The target is a bacterial methylated-DNA-[protein]-cysteine S-methyltransferase DNA binding domain-containing protein.

Target sequence: MLKAGTANANYQRIWATVKAIPRGKVASYGQIADLAGLPGKARLVGRALGFAPKDLAVPWQRVINSQGKISFPPGSEYFEKQKGLLQSEEVVVLNGRIKLKQFQWQPDLTELLFTLQY

Starting minibinder sequence: SPTLLEQVVELYARYAAAVKAGDERAARRYLRRFKRGTRRYREEAKKSEKARLIWHRFLYLVRRDERFLRELSQ

Modelled complex:
């Protein structure tokens, strides 16, 4: 899971992009890939989250699939953990679904210039 | 001075306003200026990580403007 002392530049950019998701908002894997300059690399986002260093406190719970669903099987340990973390951020999770119209992060110019480095 | 992202967003905003106003002549002028002003940058996005990041963030900002994206790809 955690790689000791090493991450490639794509992983670091994905982590930084995920860290920019505001509390109480969510983003899809594909959205993170686009904002990280890696279009079409949604699966790489998922893999990078699995290697996220704990000291970076990457808010992996804020990343869901493009259908607005938690990607883990319902009832699994990680499904419940993600659901609980999202609920603690006042994100409504109903039957594993999040209403993207209400909760999807829609960064504006200011957020992209000043919150996302590079 | 404005960043490159701010510059491309400004040119796009003028294009979009012209389209909304039905001013097709102005829309074509702003699209040409956009294409000309960003030509080197768009080519650099194929080779440079920083240029690629900025370009795709811009594409994200305008992702719902199907007409613009189609015309840009031409």
């Amino acid at each position: 899971m955690l790689k000791a002392g090493t991450a490639n530049a794509n992983y670091q950019r994905i982590w930084a992009t995920v860290k920019a998701i505001p509390r109480g908002k969510v983003a899809s894997y594909g959205q993170i890939a686009d904002l990280a300059g890696l279009p079409g690399k949604a699966r790489l986002v998922g893999r990078a989250l699995g290697f996220a260093p704990k000291d970076l406190a990457v808010p992996w719970q804020r990343v869901i699939n493009s259908q607005g669903k938690i990607s883990f099987p319902p009832g699994s340990e990680y499904f419940e953990k993600q659901k609980g973390l999202l609920q603690s951020e006042e994100v409504v999770v109903l039957n594993g679904r999040i209403k993207l119209k209400q909760f999807q992060w829609q960064p504006d110019l200011t957020e992209l210039l000043f919150t996302l480095q590079y | 001075s404005p960043t490159l992202l701010e510059q491309v967003v400004e040119l796009y905003a003028r294009y979009a306003a012209a389209v909304k106003a039905g001013d097709e002549r102005a829309a074509r002028r702003y699209l040409r200026r956009f294409k000309r002003g960003t030509r080197r940058y768009r080519e650099e996005a194929k080779k440079s990580e920083k240029a690629r990041l900025i370009w795709h963030r811009f594409l994200y900002l305008v992702r719902r403007d199907e007409r613009f994206l189609r015309e840009l790809s031409q």

Every structure and every shift in binding described here is a computed prediction, unconfirmed by measurement.

What is the predicted effect of the binder changes R52K/L53A/Y60L on binding? Strongly negative. All three sit on helix 3, where R52 hydrogen-bonds to the target's G37 backbone, L53 rests against target R13, A36 and Y118, and Y60 hydrogen-bonds to target Q31 while covering L35 and P107. Smaller side chains may give up that packing, but the candidate cannot be placed reliably on the target. The starting design remains our baseline.

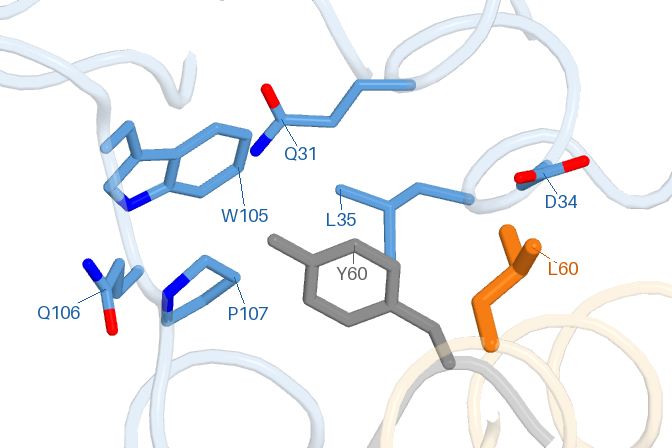
Y60L laid onto the baseline pose near target Q31, L35 and P107, with the old side chain gray, the new one orange and target residues blue. Only one of the repeated predictions is pictured each time, with dashes for its possible hydrogen bonds; the text goes by what most predictions agree on, which may be fewer bonds.

And the verdict on R57K? Highly detrimental, by prediction. Binder R57, on helix 3, hydrogen-bonds to the target backbone at L35, L112, L116 and Q117, whereas the lysine candidate finds no dependable pose. The charge is preserved, so this starting arrangement probably relies on arginine's branched hydrogen-bonding tip.

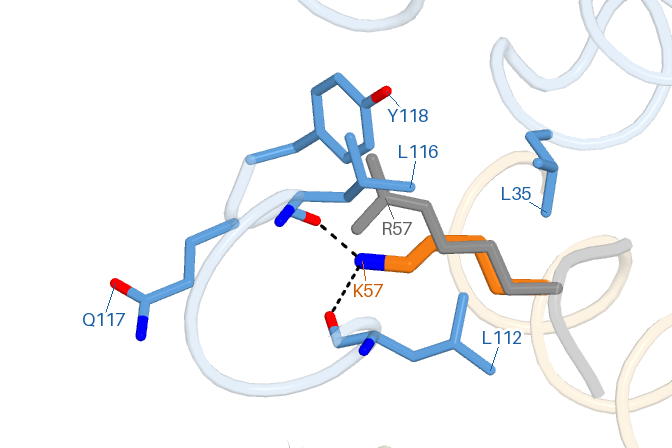
R57K beside target L35, L112, L116 and Q117.

Would L53H be expected to bind less well than the baseline? Yes, far less well. No convincing complex emerges. A flat, polar histidine may fit poorly where leucine lies against target R13, A36 and Y118.

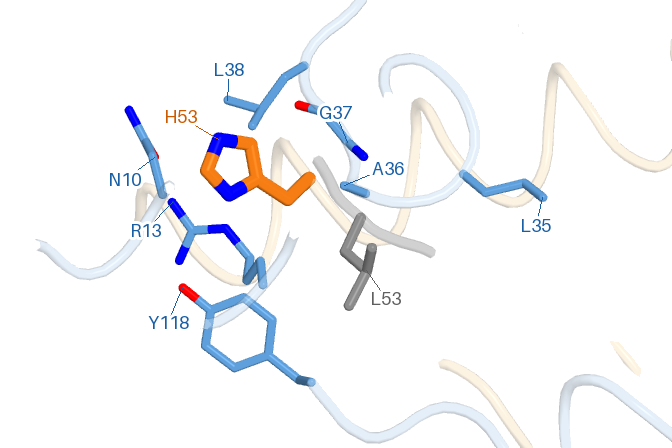
L53H among target R13, A36 and Y118.

If H56L/R57W/Y60K were built, would it beat the baseline? Probably not; it is predicted to fall far short. It replaces the histidine lying against target G37 and P39, along with two hydrogen-bonding side chains. With no trustworthy pose, we cannot divide the blame.

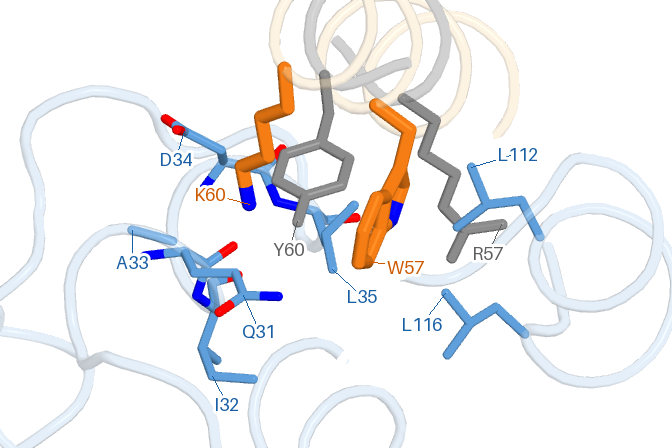
R57W/Y60K laid onto the baseline pose near target Q31, L35, L112 and L116.

Which binds more tightly in the model, H56F/Y60R or the baseline? The baseline, by far. Binder R57 is intact, yet the candidate has no settled placement, suggesting that at least one of the original rings at 56 and 60 also matters.

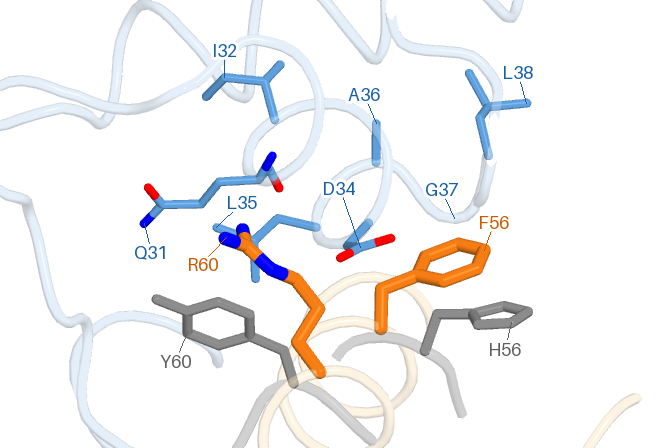
H56F/Y60R laid onto the baseline pose near target Q31, D34, L35 and G37.

What is the computed effect of V9T/K50L/R57N? Sharply negative. In the baseline, V9 on helix 1 touches target L109, and K50 on helix 3 touches target Y118. Asparagine is probably too short to span R57's backbone partners, but the pose is uncertain and any of the three could contribute.

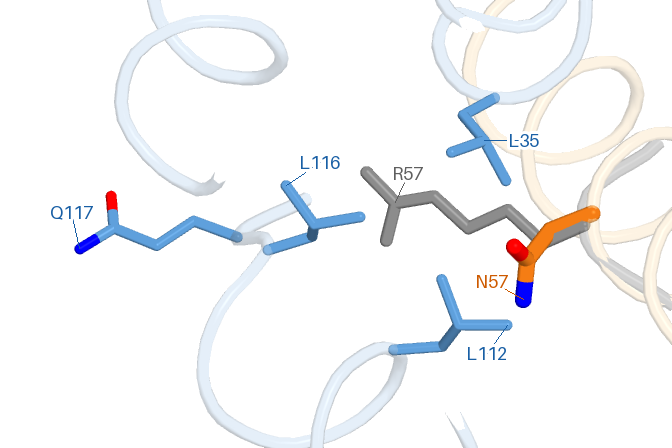
R57N laid onto the baseline pose near target L35, L112, L116 and Q117.

What is the verdict on Y12D/K20R/R57P? Highly beneficial, by prediction, and it becomes the baseline. On helix 1, Y12 has no steady partner, but D12 touches target L109 and hydrogen-bonds to its backbone, despite the like charge of target D108 nearby. Position 20 makes no lasting contact either way. P57 gives up arginine's hydrogen bonds and simply rests on target L112.

The binder also shifts: its L5 and E6 leave target L113, while its F34 and F58 reach target L109. A new grip around L109 may make the arginine dispensable, though this candidate cannot credit any single change.

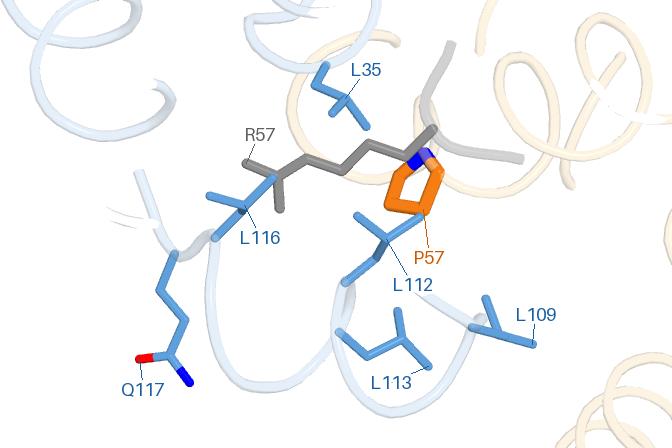
R57P beside target L35, L109, L112 and L116.

Would V8Y/D12F bind less well than this new baseline? Yes, much less well, the model says. Binder V8 only grazes target L109, and phenylalanine cannot supply D12's side-chain hydrogen bond. Two large rings might also crowd this spot, but there is no reliable pose to check.

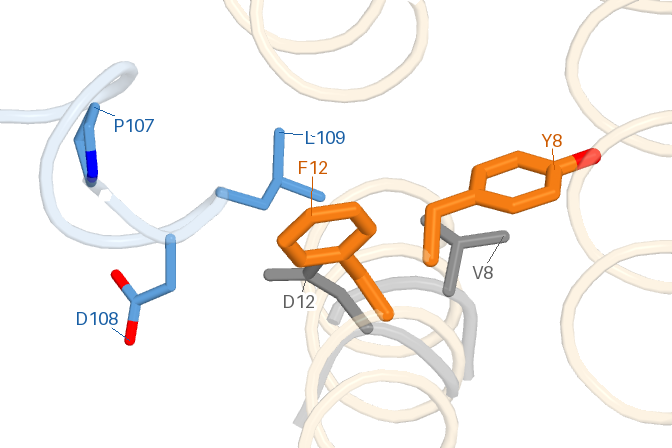
V8Y/D12F laid onto the baseline pose near target P107, D108 and L109.

Suppose R52T were built: would it outdo the baseline? Probably not; they are predicted to be about even, so R52 stays. Threonine loses the hydrogen bond to the target's G37 backbone and the contact with its P39. Either these matter little, or new packing of binder L53 and P57 on target Y118 compensates.

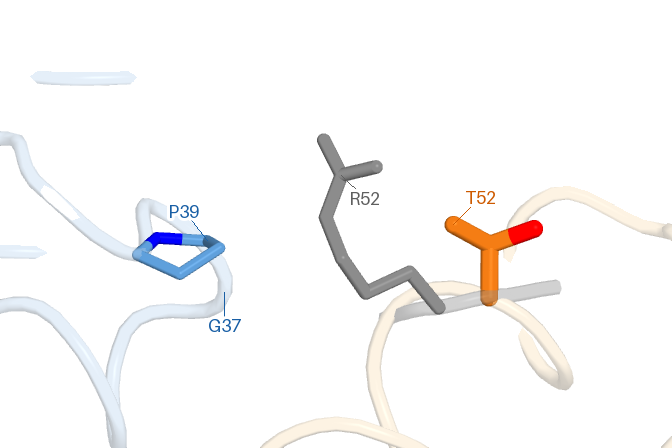
R52T beside target G37 and P39.

Compare L53Q/Y60L/R64H with the baseline: which is expected to bind more tightly? The baseline is. Q53 loses touch with target R13, and L60 drops the hydrogen bond to target Q31, only brushing nearby residues. Farther along helix 3, H64 picks up Q31 but surrenders arginine's bonds to target Q106 and the P107 backbone. The binder shifts, and its new contacts apparently do not repay the losses.

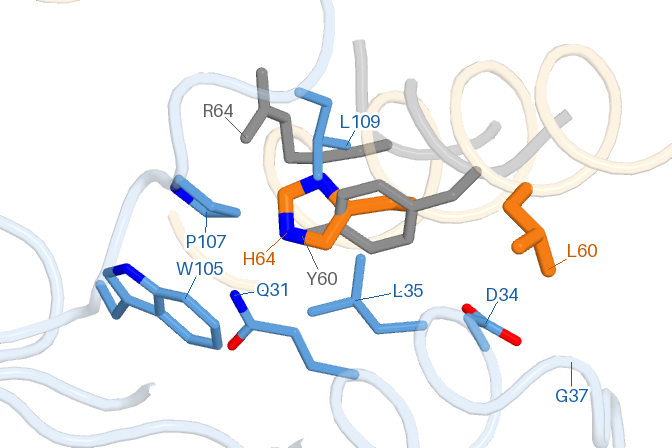
Y60L/R64H near target Q31, D34, L35 and P107.

What effect does R52P/H56Y/L61Y have on modelled binding? A very negative one. P52 lets go of target G37 and P39, and Y56 touches both but lacks histidine's bond to the target's L35 backbone. Y61, also on helix 3, keeps leucine's packing and adds a bond to the target's P107 backbone. Meanwhile, binder D12 and R64 lose their bonds to target L109 and Q106, respectively. One new hydrogen bond seems a poor trade for those lost.

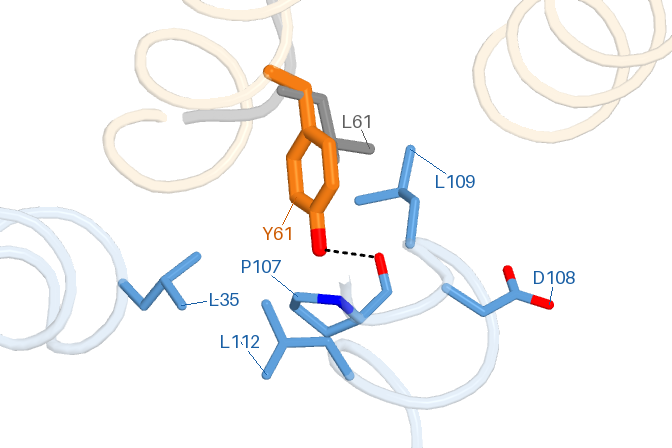
L61Y near target P107, L109 and L112.

The verdict on D12N/L53Q/Y60R? Severely detrimental, as computed. The candidate disturbs residues facing target L109, R13 and Q31 all at once, and yields no credible complex. Every candidate replacing binder Y60 has fallen short, although always alongside other changes.

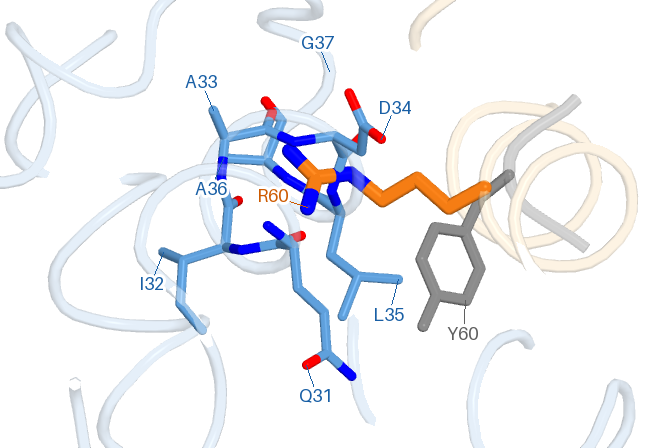
Y60R laid onto the baseline pose near target Q31, D34 and L35.

Would V8I/A16N bind less well than the baseline? No, it is predicted to bind far better, and both helix 1 changes carry forward. I8 grazes target L109 just as valine does, and N16 brushes target D108, where alanine has no steady contact. Elsewhere, binder K50 and I54 gain target Y118, binder P57 trades target L112 for L35, and binder F34 leaves target L109. That resettling may help, but the faint contacts of the changed residues do not explain so large a gain.

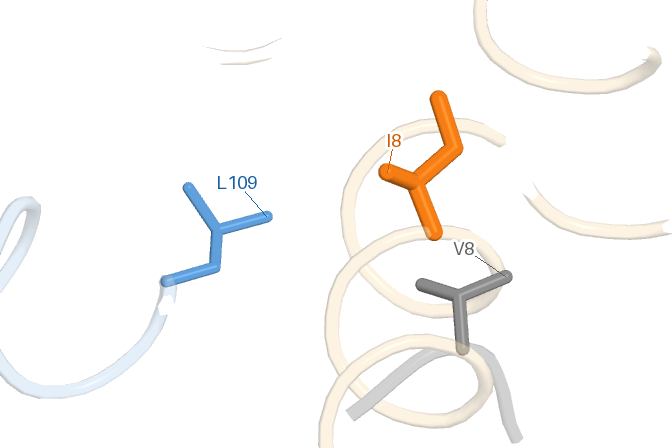
V8I beside target L109.

If F58M were built, would it beat the baseline? Most likely, yes: it is predicted to bind better, and becomes the baseline. Both side chains reach from helix 3 to target L109, so the contacts alone do not explain the difference. Flexible methionine may mould around the leucine better than a rigid ring.

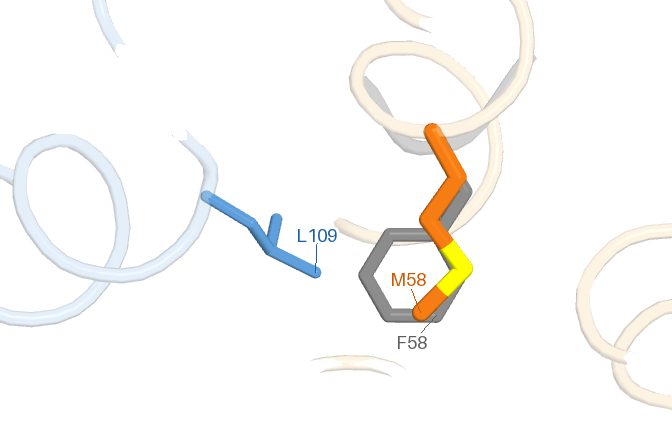
F58M beside target L109.

Between P57M and the baseline, which binds more tightly? Neither; they look equivalent in the model, and P57 stays. Methionine keeps target Y118 and exchanges target L35 for L112 and L116, while binder L53 replaces I54 against Y118. The longer side chain seems to redistribute packing without improving it.

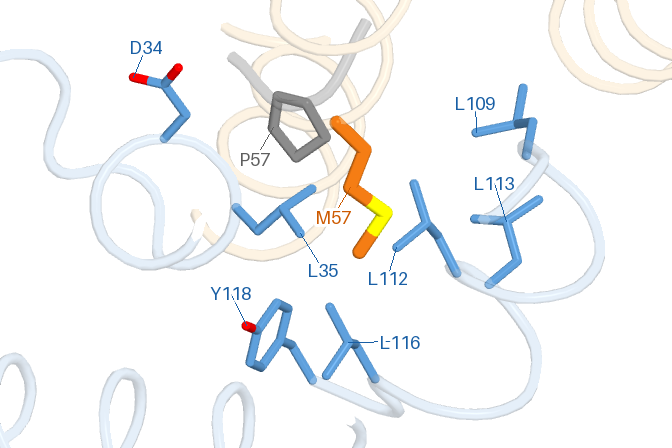
P57M among target L35, L112, L116 and Y118.

What is the predicted effect of D12Y? Negative, so D12 stays. Tyrosine lies against target D108 and L109 and removes the like-charge pairing, but forfeits the hydrogen bond to L109's backbone. Binder V9 and M58 also lose hold of that leucine. This reversal isolates position 12, and suggests that aspartate's bond and compact fit outweigh the repulsion.

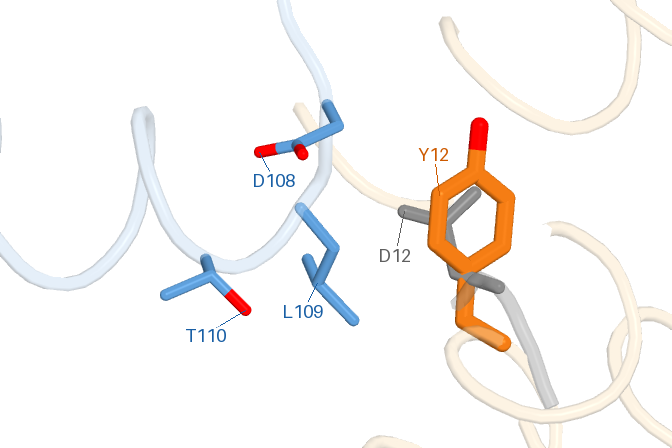
D12Y beside target D108, L109 and T110.

The best design overall carries V8I/Y12D/A16N/K20R/R57P/F58M. It is predicted to bind far better than the start, with a confidently modelled interface.

Final sequence: SPTLLEQIVELDARYNAAVRAGDERAARRYLRRFKRGTRRYREEAKKSEKARLIWHPMLYLVRRDERFLRELSQ

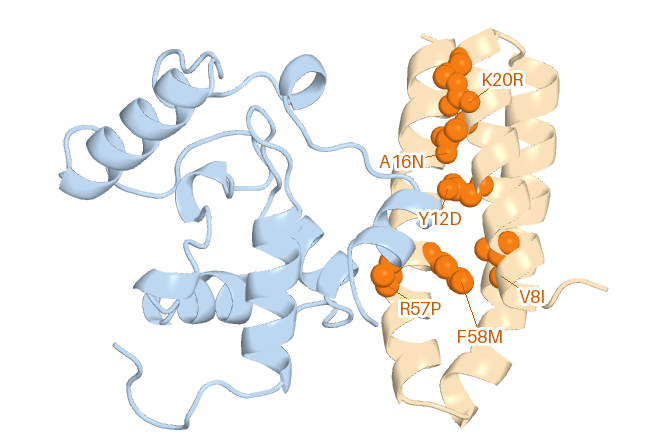
The final complex, with the target pale blue, the binder pale orange and side chains that differ from the start as orange spheres.

So what does this target want? The predictions favor surrounding its L109 with nonpolar side chains, here binder V9, M58 and L61, while a short hydrogen-bond acceptor, D12, reaches its backbone. They also favor binder I8 and N16 as a pair, for unclear reasons. On helix 3, the favored design keeps leucine at 53 against target R13, tyrosine at 60 bonded to target Q31, and arginines at 63 and 64 to meet target D34 and Q106. Binder K50, I54 and P57 cover target Y118, and binder H56 covers target G37 and P39.

In the later baselines, binder position 52 tolerates threonine and 57 tolerates methionine. The predictions discourage aromatic rings at 12 and, in the starting pose, histidine at 53 or lysine at 57. They also caution against replacing Y60, though that evidence comes only from combined changes.